The site on SsrA-binding protein posed a mixed chemical problem: its strands and loops placed hydrophobic side chains and backbone groups among lysines, arginine and glutamates. A binder had to cover the nonpolar surface while accommodating charges of both signs. Nothing was assayed, and all structures and effects on binding were model predictions.

Target sequence: MKDKHSDLVSNRRATHDYEILETFETGIVLQGTEIKSIRDHGATLQDAYVKVIHNELWLIGCNIAHYRFGNIHNHEEKRDRKLLMHKREIKKCKGAIQEKGLALIPLALYLKQGRIKVRIAIAKGKKSFDKRADLKERDDKRQMQQALKQQQY

Starting minibinder, 69 residues: GEEEEEEEGEDAMDAAQRFFDMVGEGKSAKSLRRAARRLRRLIKKEDVAGDTYLQEVDAIVEERAKAEQ

Structure prediction before any mutation:
């Protein structure tokens, strides 16, 4: 296995917002115009995530501009895309997201031997979830204290 | 450099990517069909989840074949 990849797209916010627990290499079902667009930096992963549906992985919300130069609109660019992965790895992903409250997220689109692959991860939204939980907890505490004053208990 | 990275060592994911490369290069339906058969064999041999994916692969080949009529 080669650790050196030519990343075409990276989801840099993923490692900021998530704790990465385990990564997997996947294939991706692409149309020819999408392949050209990805190689021309027309793809983004920042709002994308991965779902398991009927024992298959799907990349959701990945934006790939159509191949036409410079003026591709968001037409079909966020269609759901199938990912190829070994069944035993999918089973691990299914168990993780259903039992442990973890998420599947894409980390990168990269070239491996001239082919486009997607690196995905089982990730815990600890930083984002913990941050939002902390803020919600503080807001709930303040609202509770204010409600008690108004009810004059 | 000359490790065992021959096409005989190709796995299903490599075959899938090769198939898409061939689609993007405009390869004939005959070439795509041959690549699709190999991909199907590897997906089944390696126990890769790909039933719906194989249906889409077949649809791509059929569309290319119709365009060549």
């Amino acid at each position: 296995m080669k650790d050196k990849h030519s990343d075409l797209v990276s989801n840099r916010r993923a490692t900021h917002d998530y704790e990465i627990l385990e990564t997997f290499e996947t294939g991706i079902v692409l149309q020819g115009t999408e392949i050209k667009s990805i190689r021309d930096h027309g793809a983004t992963l920042q709002d994308a995530y991965v779902k398991v549906i009927h024992n298959e992985l799907w990349l959701i919300g990945c934006n790939i501009a159509h191949y036409r130069f410079g003026n591709i609109h968001n037409h079909e660019e966020k269609r759901d895309r199938k990912l190829l992965m070994h069944k035993r790895e999918i089973k691990k992903c299914k168990g993780a997201i259903q039992e442990k409250g973890l998420a599947l997220i894409p980390l990168a689109l990269y070239l491996k031997q001239g082919r486009i692959k997607v690196r995905i991860a089982i990730a815990k939204g600890k930083k984002s979830f913990d941050k939002r939980a902390d803020l919600k907890e503080r807001d709930d505490k303040r609202q509770m204290q204010q409600a008690l004053k108004q009810q004059q208990y | 450099g000359e490790e065992e990275e021959e096409e005989e060592g190709e796995d299903a994911m490599d075959a899938a990517q090769r198939f898409f490369d061939m689609v993007g290069e405009g390869k004939s339906a005959k070439s795509l069909r041959r690549a699709a058969r190999r991909l199907r064999r590897l997906i089944k041999k390696e126990d890769v989840a790909g039933d719906t994916y194989l249906q889409e692969v077949d649809a791509i080949v059929e569309e290319r074949a119709k365009a060549e009529q």

Each mutant carried one substitution in the parent, the best design up to that point.

## Aspartate 47 to serine

Bearing the aspartate 47 to serine substitution, the binder was predicted to bind less strongly. In the parent, this loop residue lay against target Lys87, forming a backbone hydrogen bond and a salt bridge. The mutant could not be placed reliably. Serine has a similar backbone but no charge, suggesting that the salt bridge mattered.

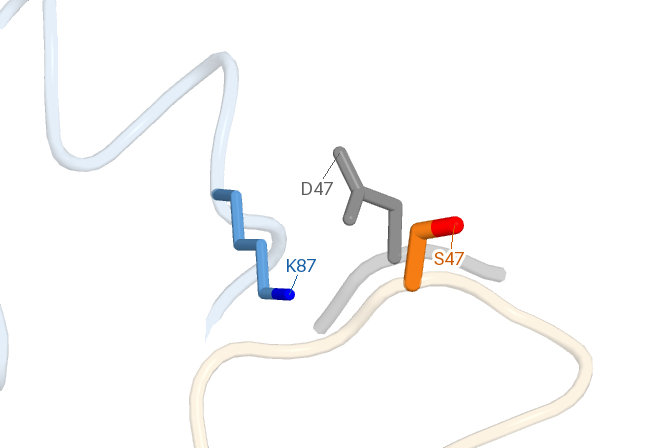
Aspartate 47 to serine beside target Lys87, with the old side chain gray, the new one orange and target residues blue. Here and below, any dashes link polar atoms that lie close in one sampled model; the text goes by what most predictions agree on, which may be fewer bonds.

## Glutamate 5 to glutamine

With glutamine replacing glutamate 5, predicted binding was about the same as for the parent, which was retained. Neither side chain at this loop position contacted the target consistently, so the charge probably contributed little.

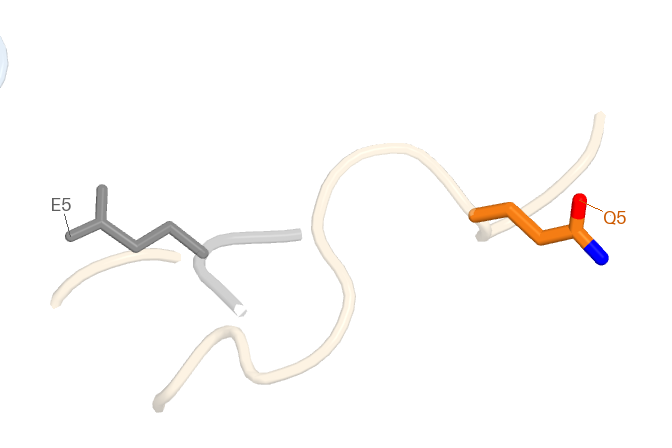
Glutamate 5 to glutamine, with the parent overlaid on the mutant's pose and no target residue near enough to draw.

## Glutamate 56 to tyrosine

Changing the binder's glutamate 56 to tyrosine left the parent the better predicted binder. The glutamate, on helix 3, had rested against target Lys82 in a salt bridge. The mutant's pose was uncertain, but a neutral aromatic ring could not have supplied that ion pair.

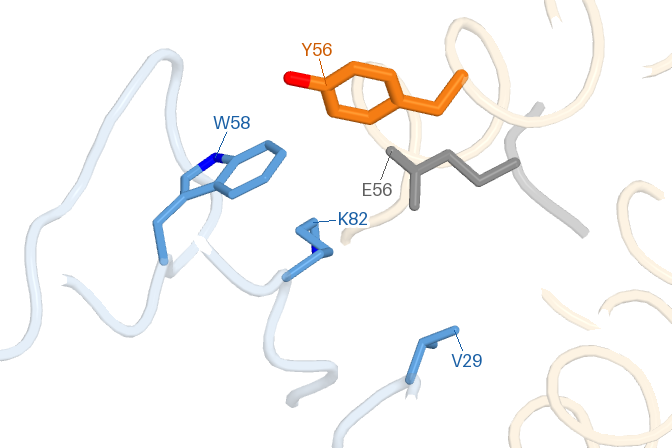
Glutamate 56 to tyrosine near target Val29, Trp58 and Lys82.

## Threonine 52 to tryptophan

Threonine 52 to tryptophan gave a binder predicted to be about as tight as the parent, and it was not adopted. On helix 3, the threonine had hydrogen-bonded to target Glu56 through both backbone and side chain. Tryptophan kept the backbone bond and packed against target His54 and Glu56, perhaps offsetting the lost hydroxyl bond.

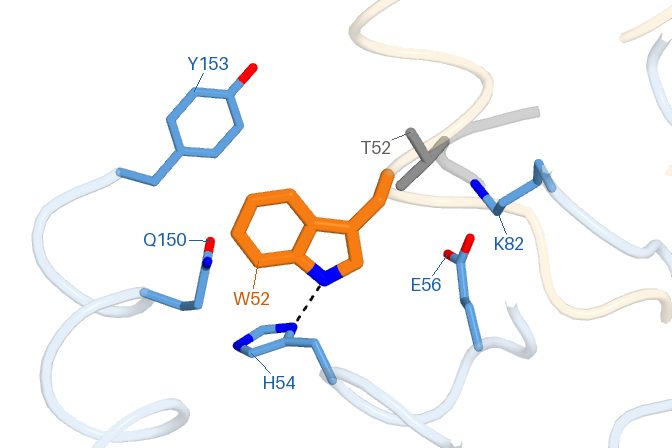
Threonine 52 to tryptophan near target His54, Glu56 and Lys82.

## Glutamine 17 to leucine

Carrying glutamine 17 to leucine, the binder was expected to hold the target less strongly. Gln17, on helix 1, had lain against target Arg115, and the mutant gave no dependable pose. An amide that can form hydrogen bonds may have suited this charged neighborhood better than a branched hydrocarbon.

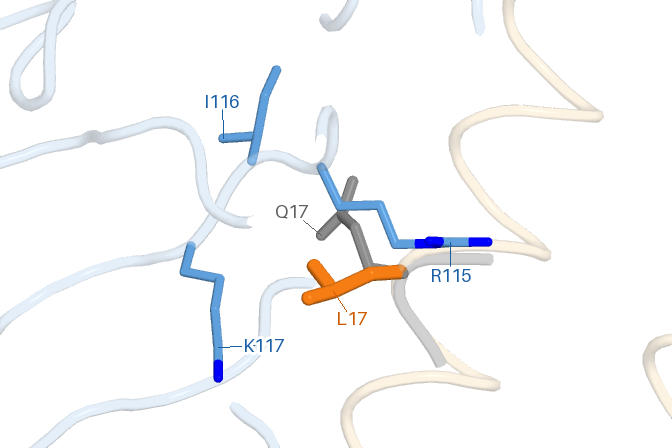
Glutamine 17 to leucine near target Arg115, Ile116 and Lys117.

## Aspartate 51 to glutamine

With aspartate 51 changed to glutamine, computed binding was weaker than for the parent. Asp51, on helix 3, had only grazed target Glu56, and the mutant's placement was uncertain. Removing an acid near another acid might have seemed helpful, and the contacts did not explain the loss.

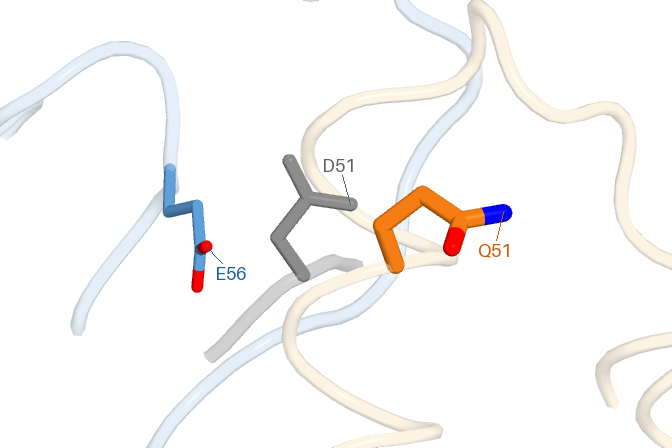
Aspartate 51 to glutamine beside target Glu56, with the mutant overlaid on the parent's pose.

## Aspartate 14 to tryptophan

Substituting aspartate 14 with tryptophan left the parent ahead in predicted binding. The aspartate, on helix 1, had sat at the edge of target Arg115 and Lys117. No reliable pose emerged for the mutant. A small acid plausibly complemented these basic residues better than a bulky indole, even with little direct contact.

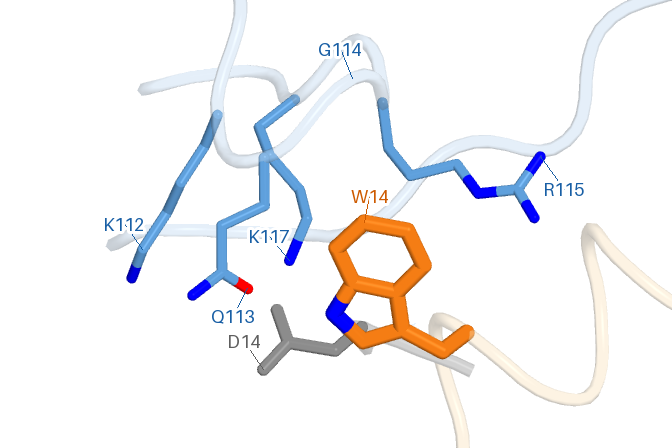
Aspartate 14 to tryptophan near target Lys112, Arg115 and Lys117.

## Glutamate 56 to lysine

The binder's glutamate 56 to lysine substitution produced a looser predicted binder than the parent. It replaced the salt-bridge partner of target Lys82 with a like charge, and the resulting pose was unreliable. Together with the tyrosine mutant, this suggested a preference for an acid here.

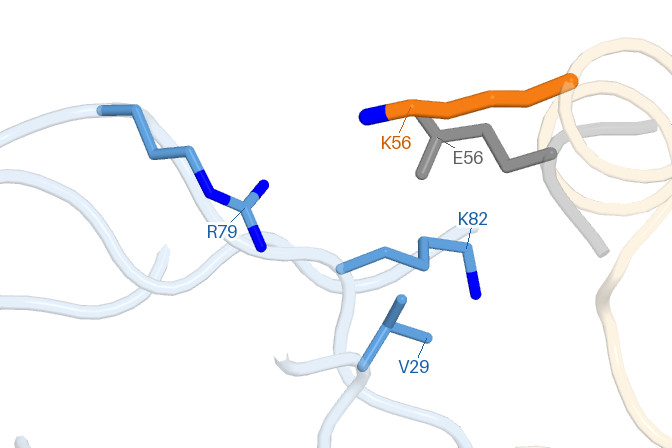
Glutamate 56 to lysine near target Val29, Arg79 and Lys82.

## Glycine 24 to glutamate

Bearing glycine 24 to glutamate, the binder was predicted to bind more strongly, and it became the parent. Gly24, on helix 1, had made no lasting contact with the target, whereas glutamate reached the backbone of target Gly32 and formed a hydrogen bond. Replacing a flexible glycine may also have steadied the helix.

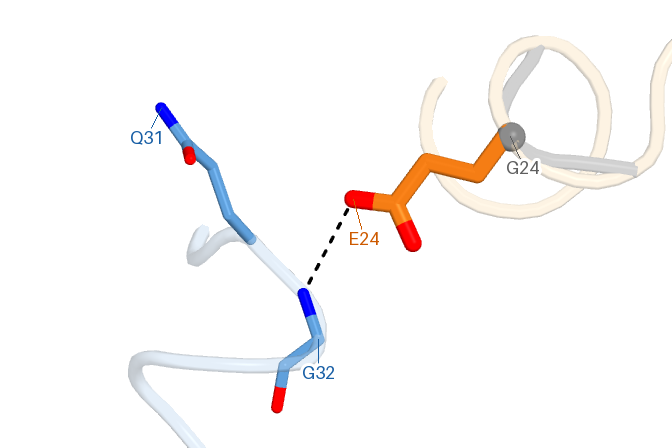
Glycine 24 to glutamate near target Gln31 and Gly32, with the parent overlaid on the mutant's pose.

## Aspartate 21 to glutamate

With glutamate in place of aspartate 21, modelled binding was weaker than for the Glu24 parent. Both acids formed a salt bridge from helix 1 to target Arg115, and binder Asp14 gained packing against that arginine. The contacts therefore offered no clear reason for the decline.

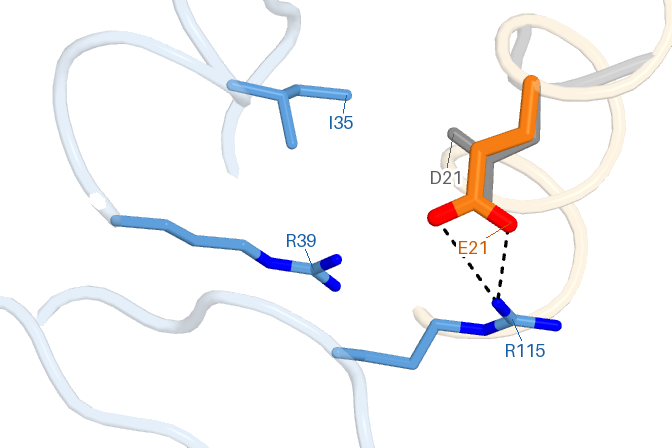
Aspartate 21 to glutamate near target Ile35, Arg39 and Arg115, with the parent overlaid on the mutant's pose.

## Aspartate 47 to tyrosine

Changing aspartate 47 to tyrosine left the parent by far the better predicted binder. The mutant could not be positioned with confidence. Like serine, tyrosine lacked the charge to pair with target Lys87, and its bulk may additionally have disturbed the loop's backbone hydrogen bonding.

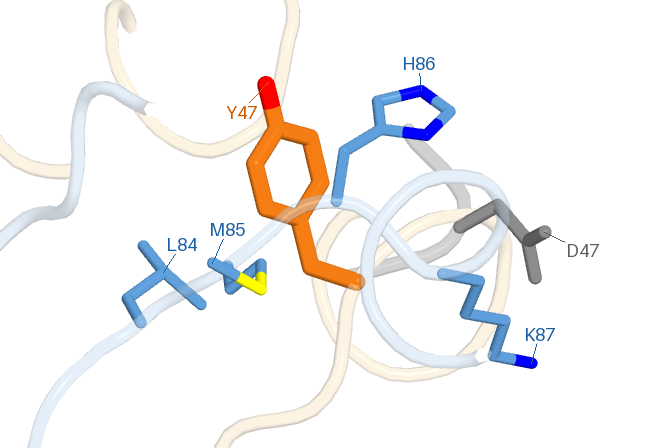
Aspartate 47 to tyrosine near target Leu84, Met85, His86 and Lys87.

## Methionine 13 to asparagine

Methionine 13 to asparagine gave a binder predicted to roughly match the parent, which remained in place. From helix 1, methionine had covered target Thr26, Gly27, Leu84 and Lys117. Asparagine kept only Gly27 and Lys117, while binder Val48 gained contact with target Met85. The long hydrophobic side chain thus appeared dispensable.

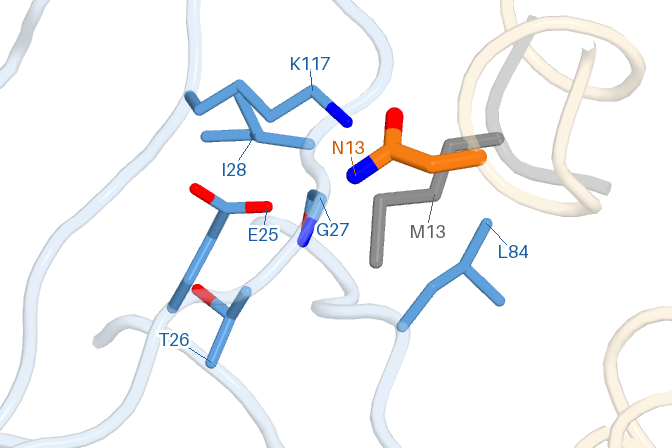
Methionine 13 to asparagine near target Thr26, Gly27, Leu84 and Lys117.

## Glycine 50 to alanine

Carrying glycine 50 to alanine, the binder was predicted to bind far more strongly, and it became the parent, with Glu24 retained. Gly50, in the loop before helix 3, had brushed target Glu56; alanine also lightly touched Lys82 and Leu84. Binder Thr52 gained packing on target Trp58, while binder Val48 and Tyr53 lost theirs on Leu84. These modest shifts hardly accounted for so large a gain, and the methyl group may have acted by restricting the loop to a favorable conformation.

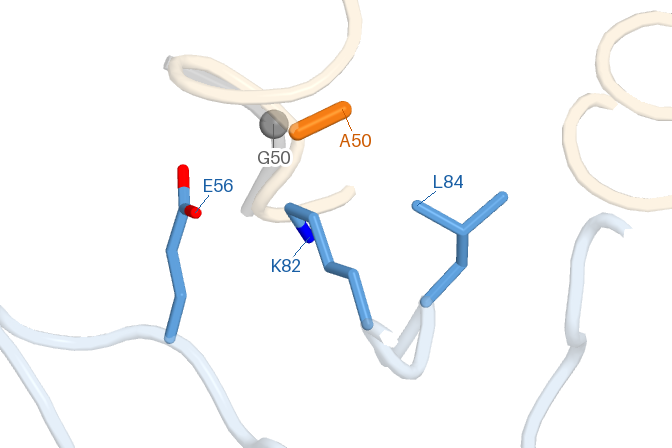
Glycine 50 to alanine near target Glu56, Lys82 and Leu84.

## Aspartate 21 to glutamate with Ala50

With aspartate 21 changed to glutamate in the new parent, computed binding was far weaker. The salt bridge to target Arg115 persisted, and glutamate added packing on Ile35. However, binder Gln17 lost contact with target Val29 and traded its backbone partner Leu30 for Ile116, and binder Phe20 left target Gln31. Binder Asp14 again packed on Arg115, and binder Asp11 approached the like-charged target Glu25. The extra methylene may have displaced helix 1, although the earlier Glu21 mutant had declined without these losses.

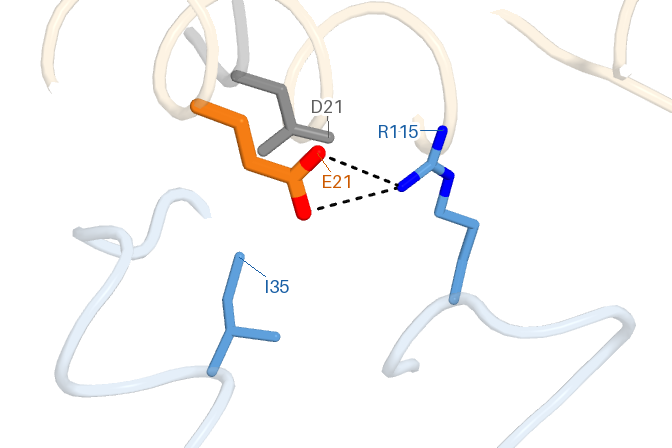
Aspartate 21 to glutamate near target Ile35 and Arg115.

## Phenylalanine 20 to isoleucine

Substituting phenylalanine 20 with isoleucine left the parent far ahead in predicted binding. The ring, on helix 1, had spanned target Val29, Leu30 and Gln31, but isoleucine reached only Gln31. Binder Gln17 and Thr52 also lost packing on target Val29 and Lys82, respectively. New contacts from binder Asp14, Val48 and Ala49 apparently could not replace the ring's broad, flat coverage.

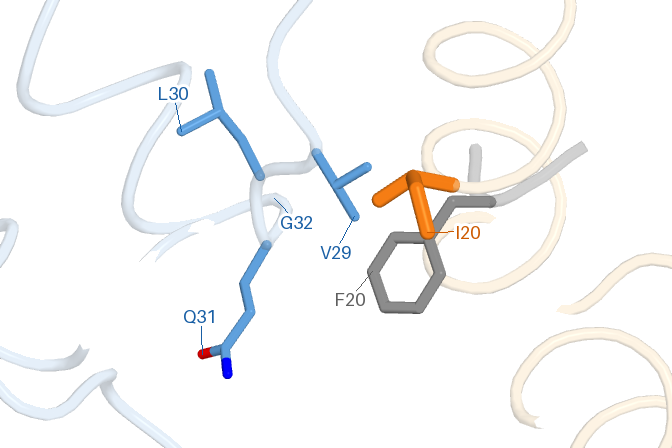
Phenylalanine 20 to isoleucine near target Val29, Leu30, Gln31 and Gly32.

## Glutamate 24 to asparagine

Glutamate 24 to asparagine yielded a far looser predicted binder than the parent. Asparagine still hydrogen-bonded to the backbone of target Gly32, but packed on that glycine instead of Gln31. Binder Gln17 lost contact with target Val29, while binder Ala49 and Tyr53 gained contacts with target Lys87 and Leu84. The hydrogen bond alone thus seemed insufficient; glutamate's length, charge or helix preference probably contributed.

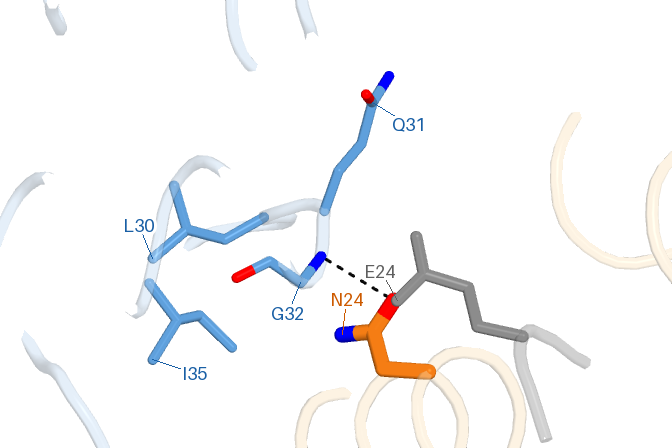
Glutamate 24 to asparagine near target Leu30, Gln31, Gly32 and Ile35.

## Phenylalanine 20 to tryptophan

Bearing phenylalanine 20 to tryptophan, the binder was predicted to bind far less strongly. Like isoleucine, tryptophan retained target Gln31 but lost Val29 and Leu30. Since both a smaller and a larger side chain gave up the same contacts, shape probably mattered more than hydrophobicity or aromaticity alone.

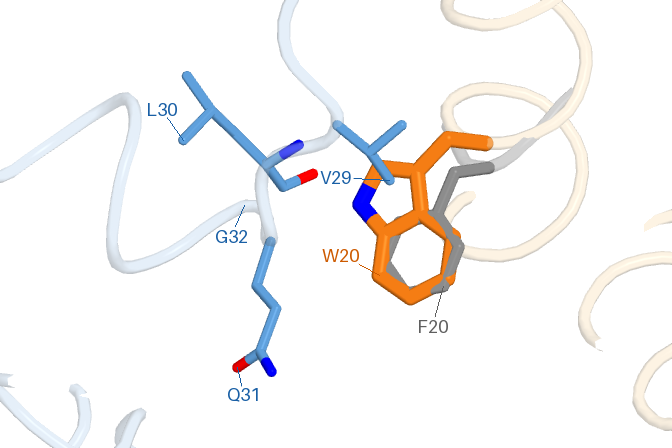
Phenylalanine 20 to tryptophan near target Val29, Leu30, Gln31 and Gly32.

## The resulting design

The best design combined glycine 24 to glutamate with glycine 50 to alanine. It had a confidently modelled interface and was predicted to bind far more strongly than the starting binder.

Final sequence: GEEEEEEEGEDAMDAAQRFFDMVEEGKSAKSLRRAARRLRRLIKKEDVAADTYLQEVDAIVEERAKAEQ

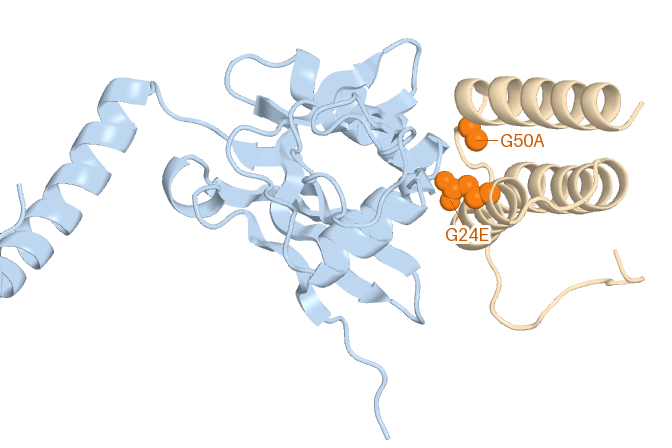
The final complex, with the target pale blue, the binder pale orange and side chains differing from the start as orange spheres.

## What the predictions favored

On binder helix 1, the predictions favored phenylalanine at 20 across target Val29 to Gln31, polar glutamine at 17 bonding to the target Leu30 backbone, and glutamate at 24 reaching target Gly32. Short acids suited binder positions 14 and 21, opposite target Lys117 and Arg115.

In the loop and helix 3, they favored aspartate at 47 against target Lys87, alanine over glycine at 50, and aspartate at 51. Backbone bonds from binder Asp47 and Ala49 to target Lys87 and Met85 held the loop. An acid was also preferred at binder position 56, although its salt bridge to target Lys82 was not evident in the final model.

Binder positions 5, 13 and 52 tolerated the substitutions tested. The changes to avoid, by these predictions, were removing or reversing the charge on acids facing basic residues, making Gln17 nonpolar, lengthening Asp21, replacing Glu24 with a short amide and reshaping Phe20.